Nanobody mutations against head closure Hc1

The starting design was a 121-residue nanobody modelled against the head closure protein Hc1.

Target: MAKYDYAGAEKRARKQIDRYGTKYEGVRPAYVYRDESGKEVKVPQGTVSAVGLPVDFGFAEYQNLGVSVGDVKFICYSDDVLKVGDRFTLLGKTFRIKDPRPVAPGGSTIVYRCHMTGV

Starting nanobody: QVQLVETGGGSVQAGDSLTLSCAASERISSIVLIGWYRQVPGKEREPVAALGLILGSTNYADSVEGRFTISRDNAKNTMYLRMSSLKPEDTAVYYCAALWADSRGKLTFYWGQGTQVTVSS

Predicted starting complex, target first:
Amino acid sequence: MAKYDYAGAEKRARKQIDRYGTKYEGVRPAYVYRDESGKEVKVPQGTVSAVGLPVDFGFAEYQNLGVSVGDVKFICYSDDVLKVGDRFTLLGKTFRIKDPRPVAPGGSTIVYRCHMTGV
Amino acid sequence: QVQLVETGGGSVQAGDSLTLSCAASERISSIVLIGWYRQVPGKEREPVAALGLILGSTNYADSVEGRFTISRDNAKNTMYLRMSSLKPEDTAVYYCAALWADSRGKLTFYWGQGTQVTVSS
Repeated sequence: MAKYDYAGAEKRARKQIDRYGTKYEGVRPAYVYRDESGKEVKVPQGTVSAVGLPVDFGFAEYQNLGVSVGDVKFICYSDDVLKVGDRFTLLGKTFRIKDPRPVAPGGSTIVYRCHMTGV
Repeated sequence: QVQLVETGGGSVQAGDSLTLSCAASERISSIVLIGWYRQVPGKEREPVAALGLILGSTNYADSVEGRFTISRDNAKNTMYLRMSSLKPEDTAVYYCAALWADSRGKLTFYWGQGTQVTVSS
């Protein structure tokens, strides 16, 4: 049996997103954590990028994901690892990733179906 | 309170086309998602097609993609499902469904009464 072609699937998904999507530059907020010795470490604000587009959620997503009025789905790909709290301006409004929801059939993320909520 | 009224069901032959309509009692702009489910006897209702009213995105079940088209007429407050290349497997009761948000953002599903579609060989 032929193995699933993860590299080909990624390429096809990116091509489809490129057809309808736009590049977005986003912001990763600063944060603080404690290292193994208990020392406080401050990580400054960073940048992330993604290529994608906002779309509506479907019925199943509204039923299962706790979607609030005003939330949008952001279908995208990124060379960054997208995380909760990353911010993008979509449709002239700032959203944050509530849940990145990666599509990773072979363990490597092909695309994201981010649940975006307003900031 | 949203009321949904379906029309357009009926009996047709395989390969025929049929258009279902769903009229909503509230303005469509107050509804966040509207679309169709169907139910085959002995099975649970399954989603068929949905139209998001915030961005205009469409979603289709794999079994109907390429054959069914959802659309709307805002002036008539009505949504349509054009079904082409119908198959006997499309035989079901079709339900219009809507997701409505109240002033506090609480989401409620509303269902129509259903309309029978029968596709003969």

All structures and binding outcomes here were computed, and none was measured. Numbering runs sequentially along each chain, rather than by an antibody scheme.

The nanobody cupped a target helix, with Leu33, Tyr37, Ala50, Ala97 and Phe109 around the target's Phe59, and Val32, Leu33, Leu99 and Leu107 against its Tyr62. In CDR2, Leu55 lay on the target's Pro54, Val55 and Leu91, while nanobody residues 55–57 hydrogen-bonded to the target's Asp56. Each candidate was built from, and compared with, the current lead.

1. V32I in CDR1 and I54R in CDR2 greatly improved predicted binding, and both were carried forward. Ile32 touched the target's Tyr62 as valine had. Ile54 had only grazed the target, whereas Arg54 hydrogen-bonded to the backbone of its Gly70 and Asp71. A long donor reaching that loop was the likelier cause, though neither mutation was tried alone.

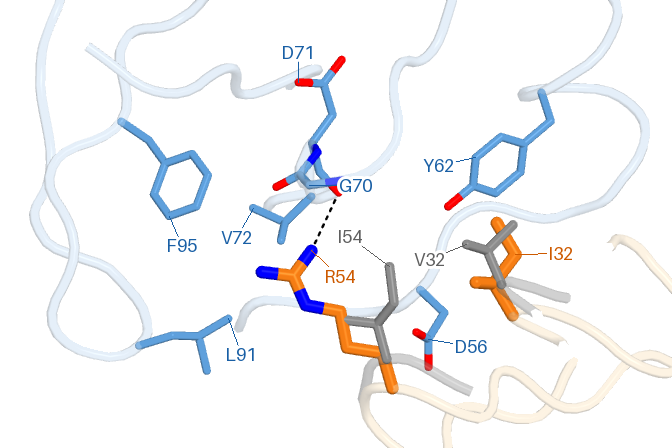
I54R and V32I near target Tyr62, Gly70 and Asp71, with old side chains gray, new ones orange and target residues blue. Only one of the repeated predictions is pictured each time, with dashes for its possible hydrogen bonds; some don't hold up in repeat predictions, and the text doesn't count them.

2. L33A with R54I was predicted to bind far worse. Ala33 still reached the target's Phe59 but lost Gly58 and Tyr62, and returning to Ile54 removed the bonds to the target's Gly70 loop.

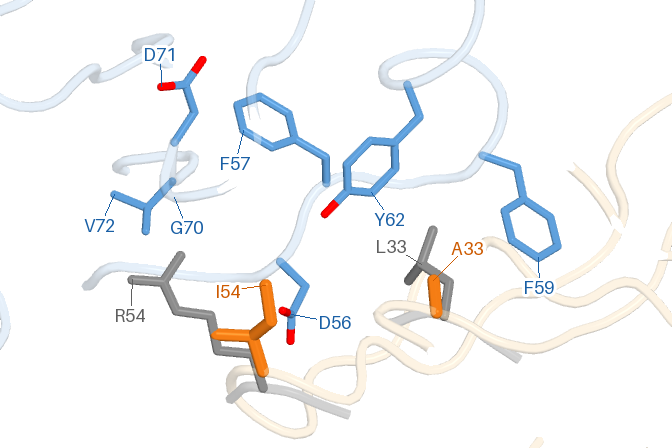
R54I and L33A near target Phe59, Tyr62, Gly70 and Asp71.

3. S30G in CDR1 and L53E in CDR2 were expected to help, and this candidate became the current lead. Neither new residue made steady contact, so any effect was probably indirect. The nanobody's Asn59 gained hydrogen bonds to the target's Lys73 and Asp56 backbone, while its Arg54 kept only the bond to Gly70.

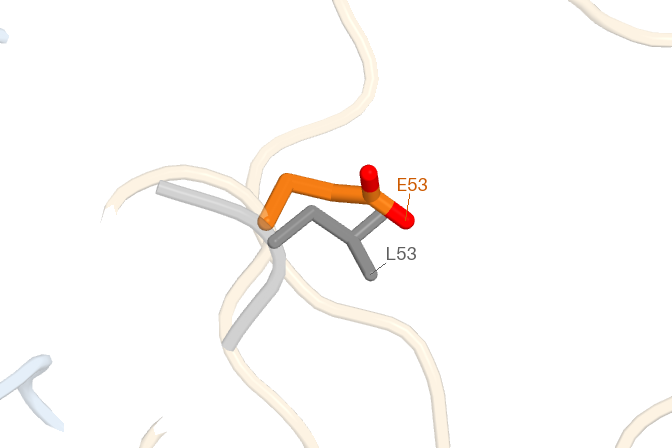
L53E, with no target residue close enough to be drawn.

4. Predicted binding was reduced by L55Y and N59S, both in CDR2. Tyr55 retained leucine's partners, but the shorter Ser59 lost asparagine's hydrogen bonds to the target's Asp56 and Lys73, making it the more obvious suspect.

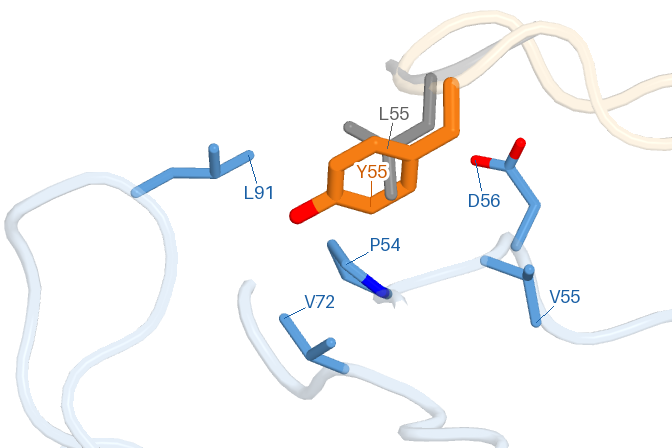
L55Y against target Pro54, Val55, Asp56 and Leu91.

5. R54Q with A97V in CDR3 left predicted binding essentially unchanged, so the current lead stayed. Gln54 preserved the bond to the target's Gly70 backbone, suggesting that hydrogen bonding mattered more than charge. Val97 packed on the target's Phe59, which alanine had only skimmed.

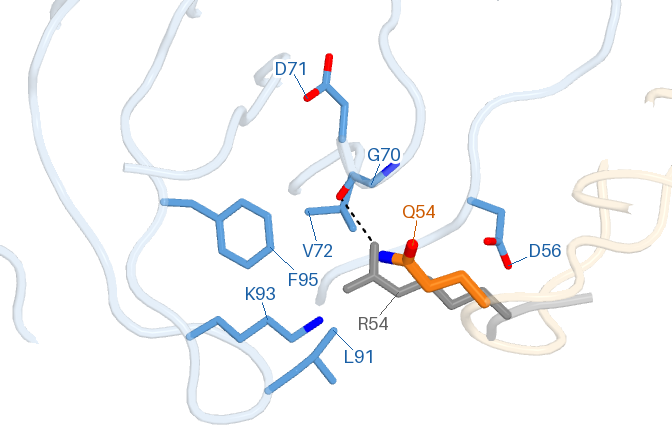
R54Q near target Gly70 and Asp71.

6. I31L in CDR1, with W100A, S103A and F109Y in CDR3, was predicted to stabilize the complex, and all four were kept. Nanobody positions 31, 100 and 103 had no steady contact before or after. Tyr109 stayed on the target's Phe59 but left Gln63, and framework Pro47 picked up the target's Ala60. These small shifts did not clearly explain the gain.

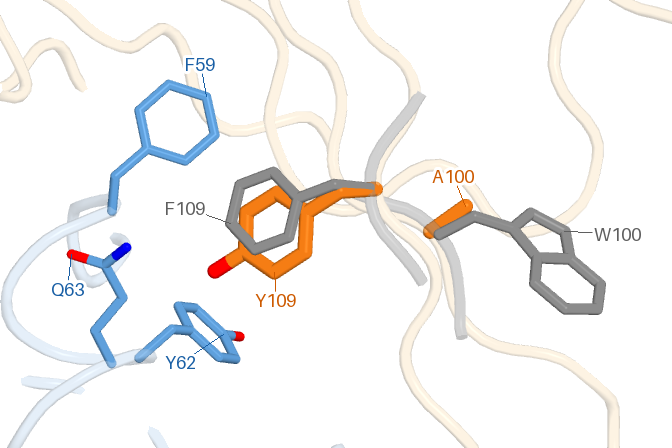
F109Y and W100A, shown with target Phe59, Tyr62 and Gln63.

7. The CDR2 pair A50I and N59I was expected to hurt. Nonpolar Ile59 could not replace asparagine's bonds to the target's Asp56 and Lys73. Ile50 still touched the target's Phe59, but the nanobody's Pro47 came away from the helix, perhaps displaced by the added bulk.

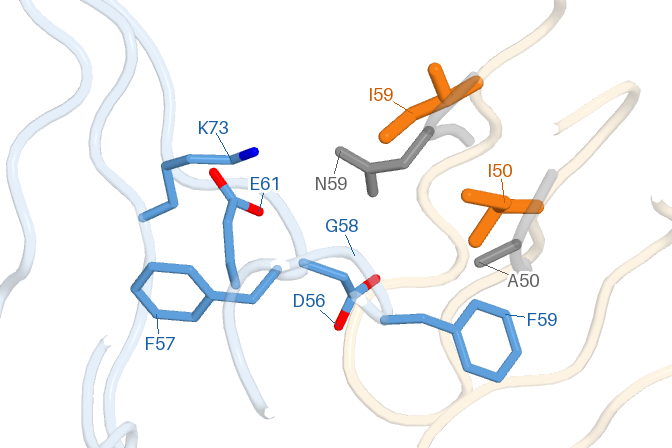
N59I and A50I near target Asp56, Phe59 and Lys73.

8. A candidate carrying L33V, R54K, S57W and G105R was predicted to bind worse. Val33 lost the target's Gly58, and Lys54, although still positive, lost the bond to Gly70. Trp57 added packing on the target's Leu53 but gave up the serine hydroxyl's bonding to Asp56. In CDR3, Arg105 made a new bond to the target's Val69 backbone, apparently too little to compensate.

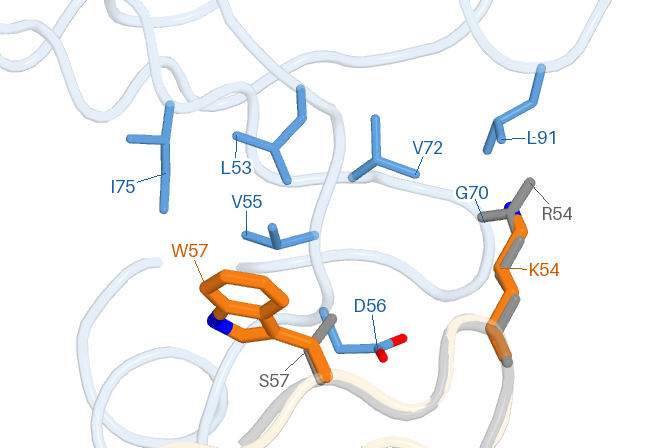
S57W and R54K near target Leu53, Asp56 and Gly70.

9. L33F with A97F sharply reduced predicted binding. The complex could not be modelled reliably, so the new contacts were unknown. Both original residues bordered the target's Phe59, where two more rings may not have fitted.

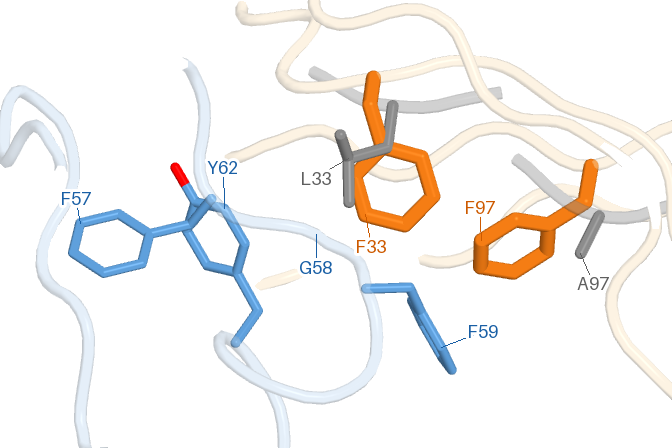
L33F and A97F, shown with target Phe59 and Tyr62.

10. A50P and L107P were predicted to destabilize the complex severely. Pro50 still met the target's Phe59, while Pro107 in CDR3 lost leucine's light touch on the target's Tyr62 and Val69. The nanobody's Asn59 also released the target's Lys73. Proline restricts the backbone and lacks an amide hydrogen, so either mutation could have distorted the binding surface.

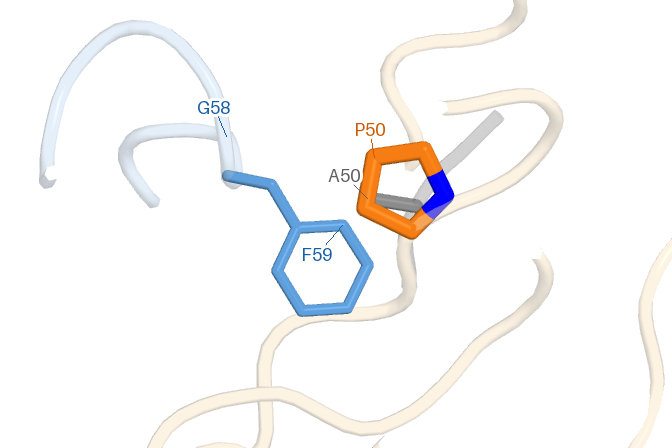
A50P beside target Gly58 and Phe59.

11. With G35W in CDR1 and A50L, predicted binding fell steeply. Trp35 pressed on the target's Phe59, which glycine had hardly touched, and Leu50 extended to its Gly58. However, framework Tyr37 and Pro47 both lost Phe59, suggesting that the larger side chains had filled the space its ring needed.

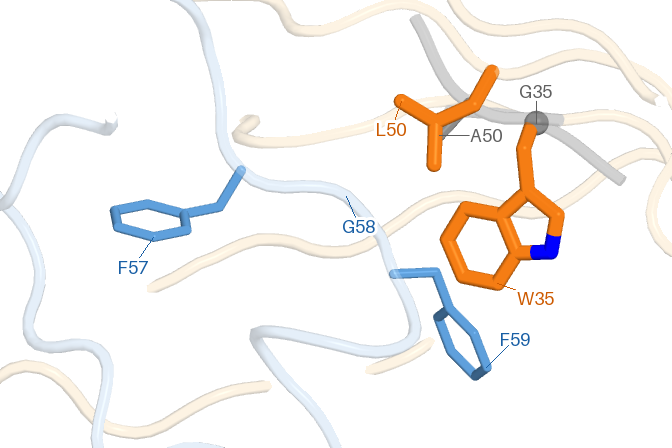
A50L and G35W around target Gly58 and Phe59.

12. L33I with L55N was expected to hurt badly. Ile33 kept all of leucine's partners. Asn55 held its backbone bond to the target's Asp56 but lost Pro54, Val55 and Leu91, probably because a polar amide suited that hydrophobic patch poorly.

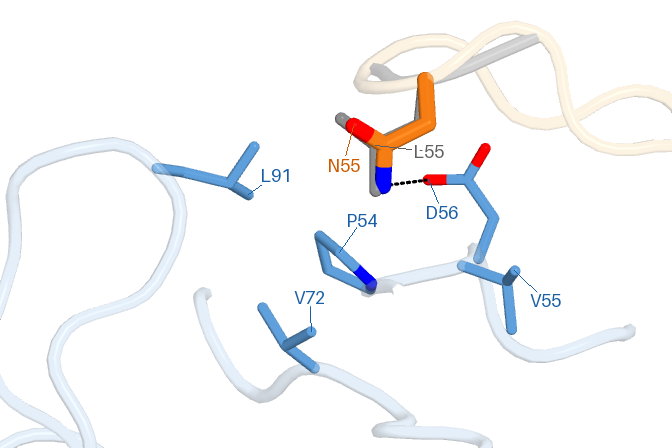
L55N near target Pro54, Val55, Asp56 and Leu91.

13. The candidate with L33R and A50S was predicted to bind much worse. Arg33 bonded to the target's Phe57 backbone but lost Tyr62, and Ser50 stayed against the target's Phe59, so two polar groups now flanked a nonpolar ring. Like charges also drew close: the nanobody's Arg54 to the target's Lys93, and the nanobody's Asp62 to the target's Asp5.

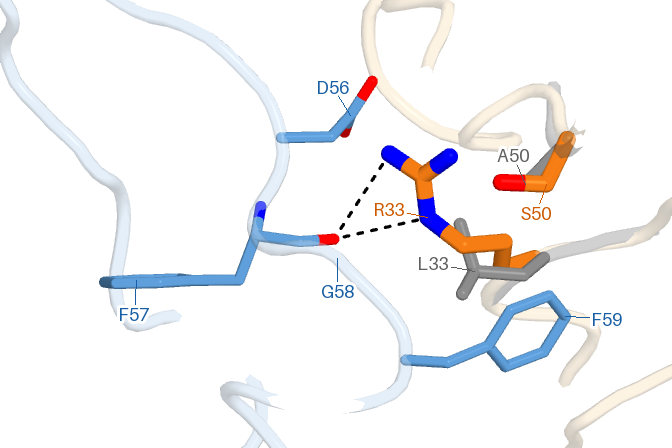
L33R and A50S near target Phe57 and Phe59, with the old binder laid onto the new pose.

14. A50W, G52D, R54I and Y109R together caused a large drop in predicted binding. The nanobody left its site for the target's Tyr31, Tyr33, Glu36 and Ser37, where Asp52 bonded to Tyr33 and Arg109 formed a salt bridge with Glu36. Plausibly, Trp50 and Arg109 had spoiled the pocket for the target's Phe59, while Ile54 could not bond to its Gly70.

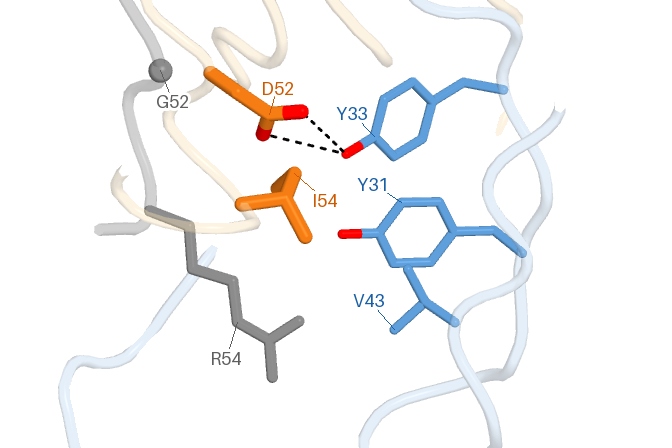
R54I and G52D near target Tyr31 and Tyr33, with the old binder laid onto the new pose.

15. A50Y with R54H was predicted to destabilize the complex. Tyr50 added packing on the target's Phe57 and Gly58 and a bond to the Gly58 backbone, but the nanobody's Pro47 again left the helix. The shorter His54 made no bond to the target's Gly70.

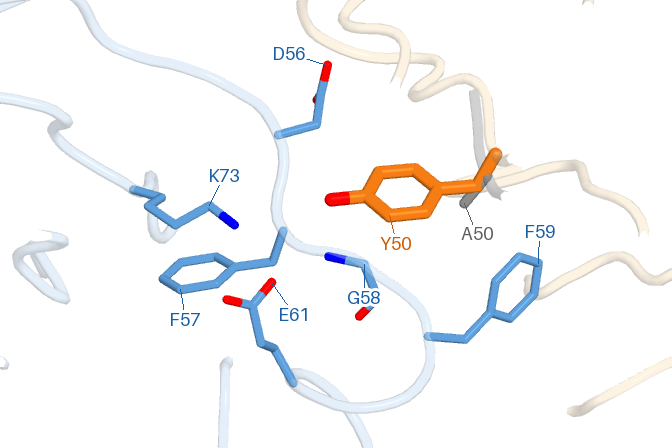
A50Y beside target Phe57, Gly58 and Phe59.

16. Predicted binding was greatly reduced by L55A and A97Y, and no dependable model of the complex emerged. Ala55 presumably left the patch around the target's Leu91 uncovered, and Tyr97 may have crowded its Phe59.

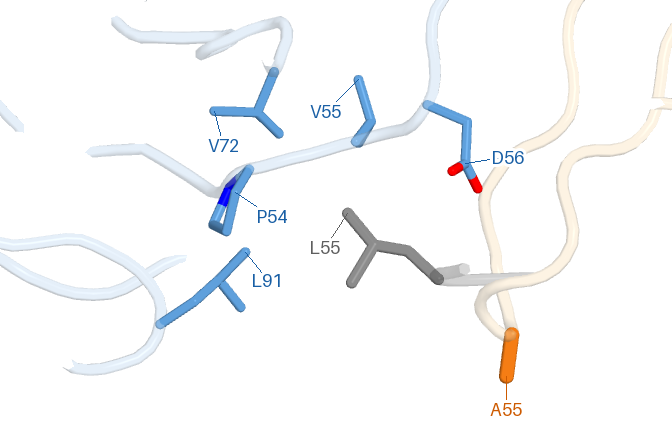
L55A near target Pro54, Val55 and Leu91, with the variant laid onto the earlier design's pose.

Candidate 6 was the best overall, with a confidently modelled interface and far better predicted binding than the start. It carried S30G, I31L, V32I, L53E, I54R, W100A, S103A and F109Y.

Final nanobody: QVQLVETGGGSVQAGDSLTLSCAASERISGLILIGWYRQVPGKEREPVAALGERLGSTNYADSVEGRFTISRDNAKNTMYLRMSSLKPEDTAVYYCAALAADARGKLTYYWGQGTQVTVSS

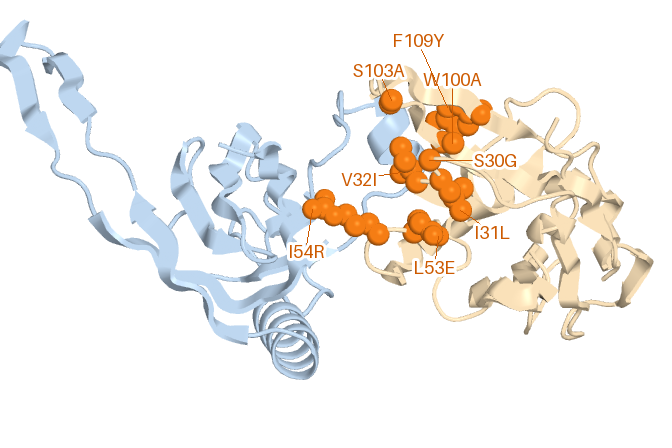
The final complex, with the target pale blue, the nanobody pale orange and side chains differing from the start as orange spheres.

Because mutations always came in groups, the lessons for single positions are inferences. For the target's Phe59, the predictions favored a roomy, largely nonpolar pocket, walled by the nanobody's Leu33, Tyr37, Pro47 and Tyr109, with small residues at 35, 50 and 97. Valine appeared tolerable at 97, but every candidate that replaced Ala50 or Leu33 fared worse. The target's Tyr62 was best covered by aliphatic side chains at nanobody positions 32, 33 and 99.

In CDR2, the predictions favored hydrophobic Leu55 over the target's Pro54, Val55 and Leu91, with Ser57 and the neighboring backbone bonding to its Asp56. They also favored Asn59 bridging the target's Asp56 and Lys73, and arginine or perhaps glutamine at nanobody position 54 to reach the target's Gly70 backbone. They argued against bulk, charge or new prolines around the pocket, a small or polar residue at nanobody position 55, and trading those CDR2 hydrogen bonds for extra packing.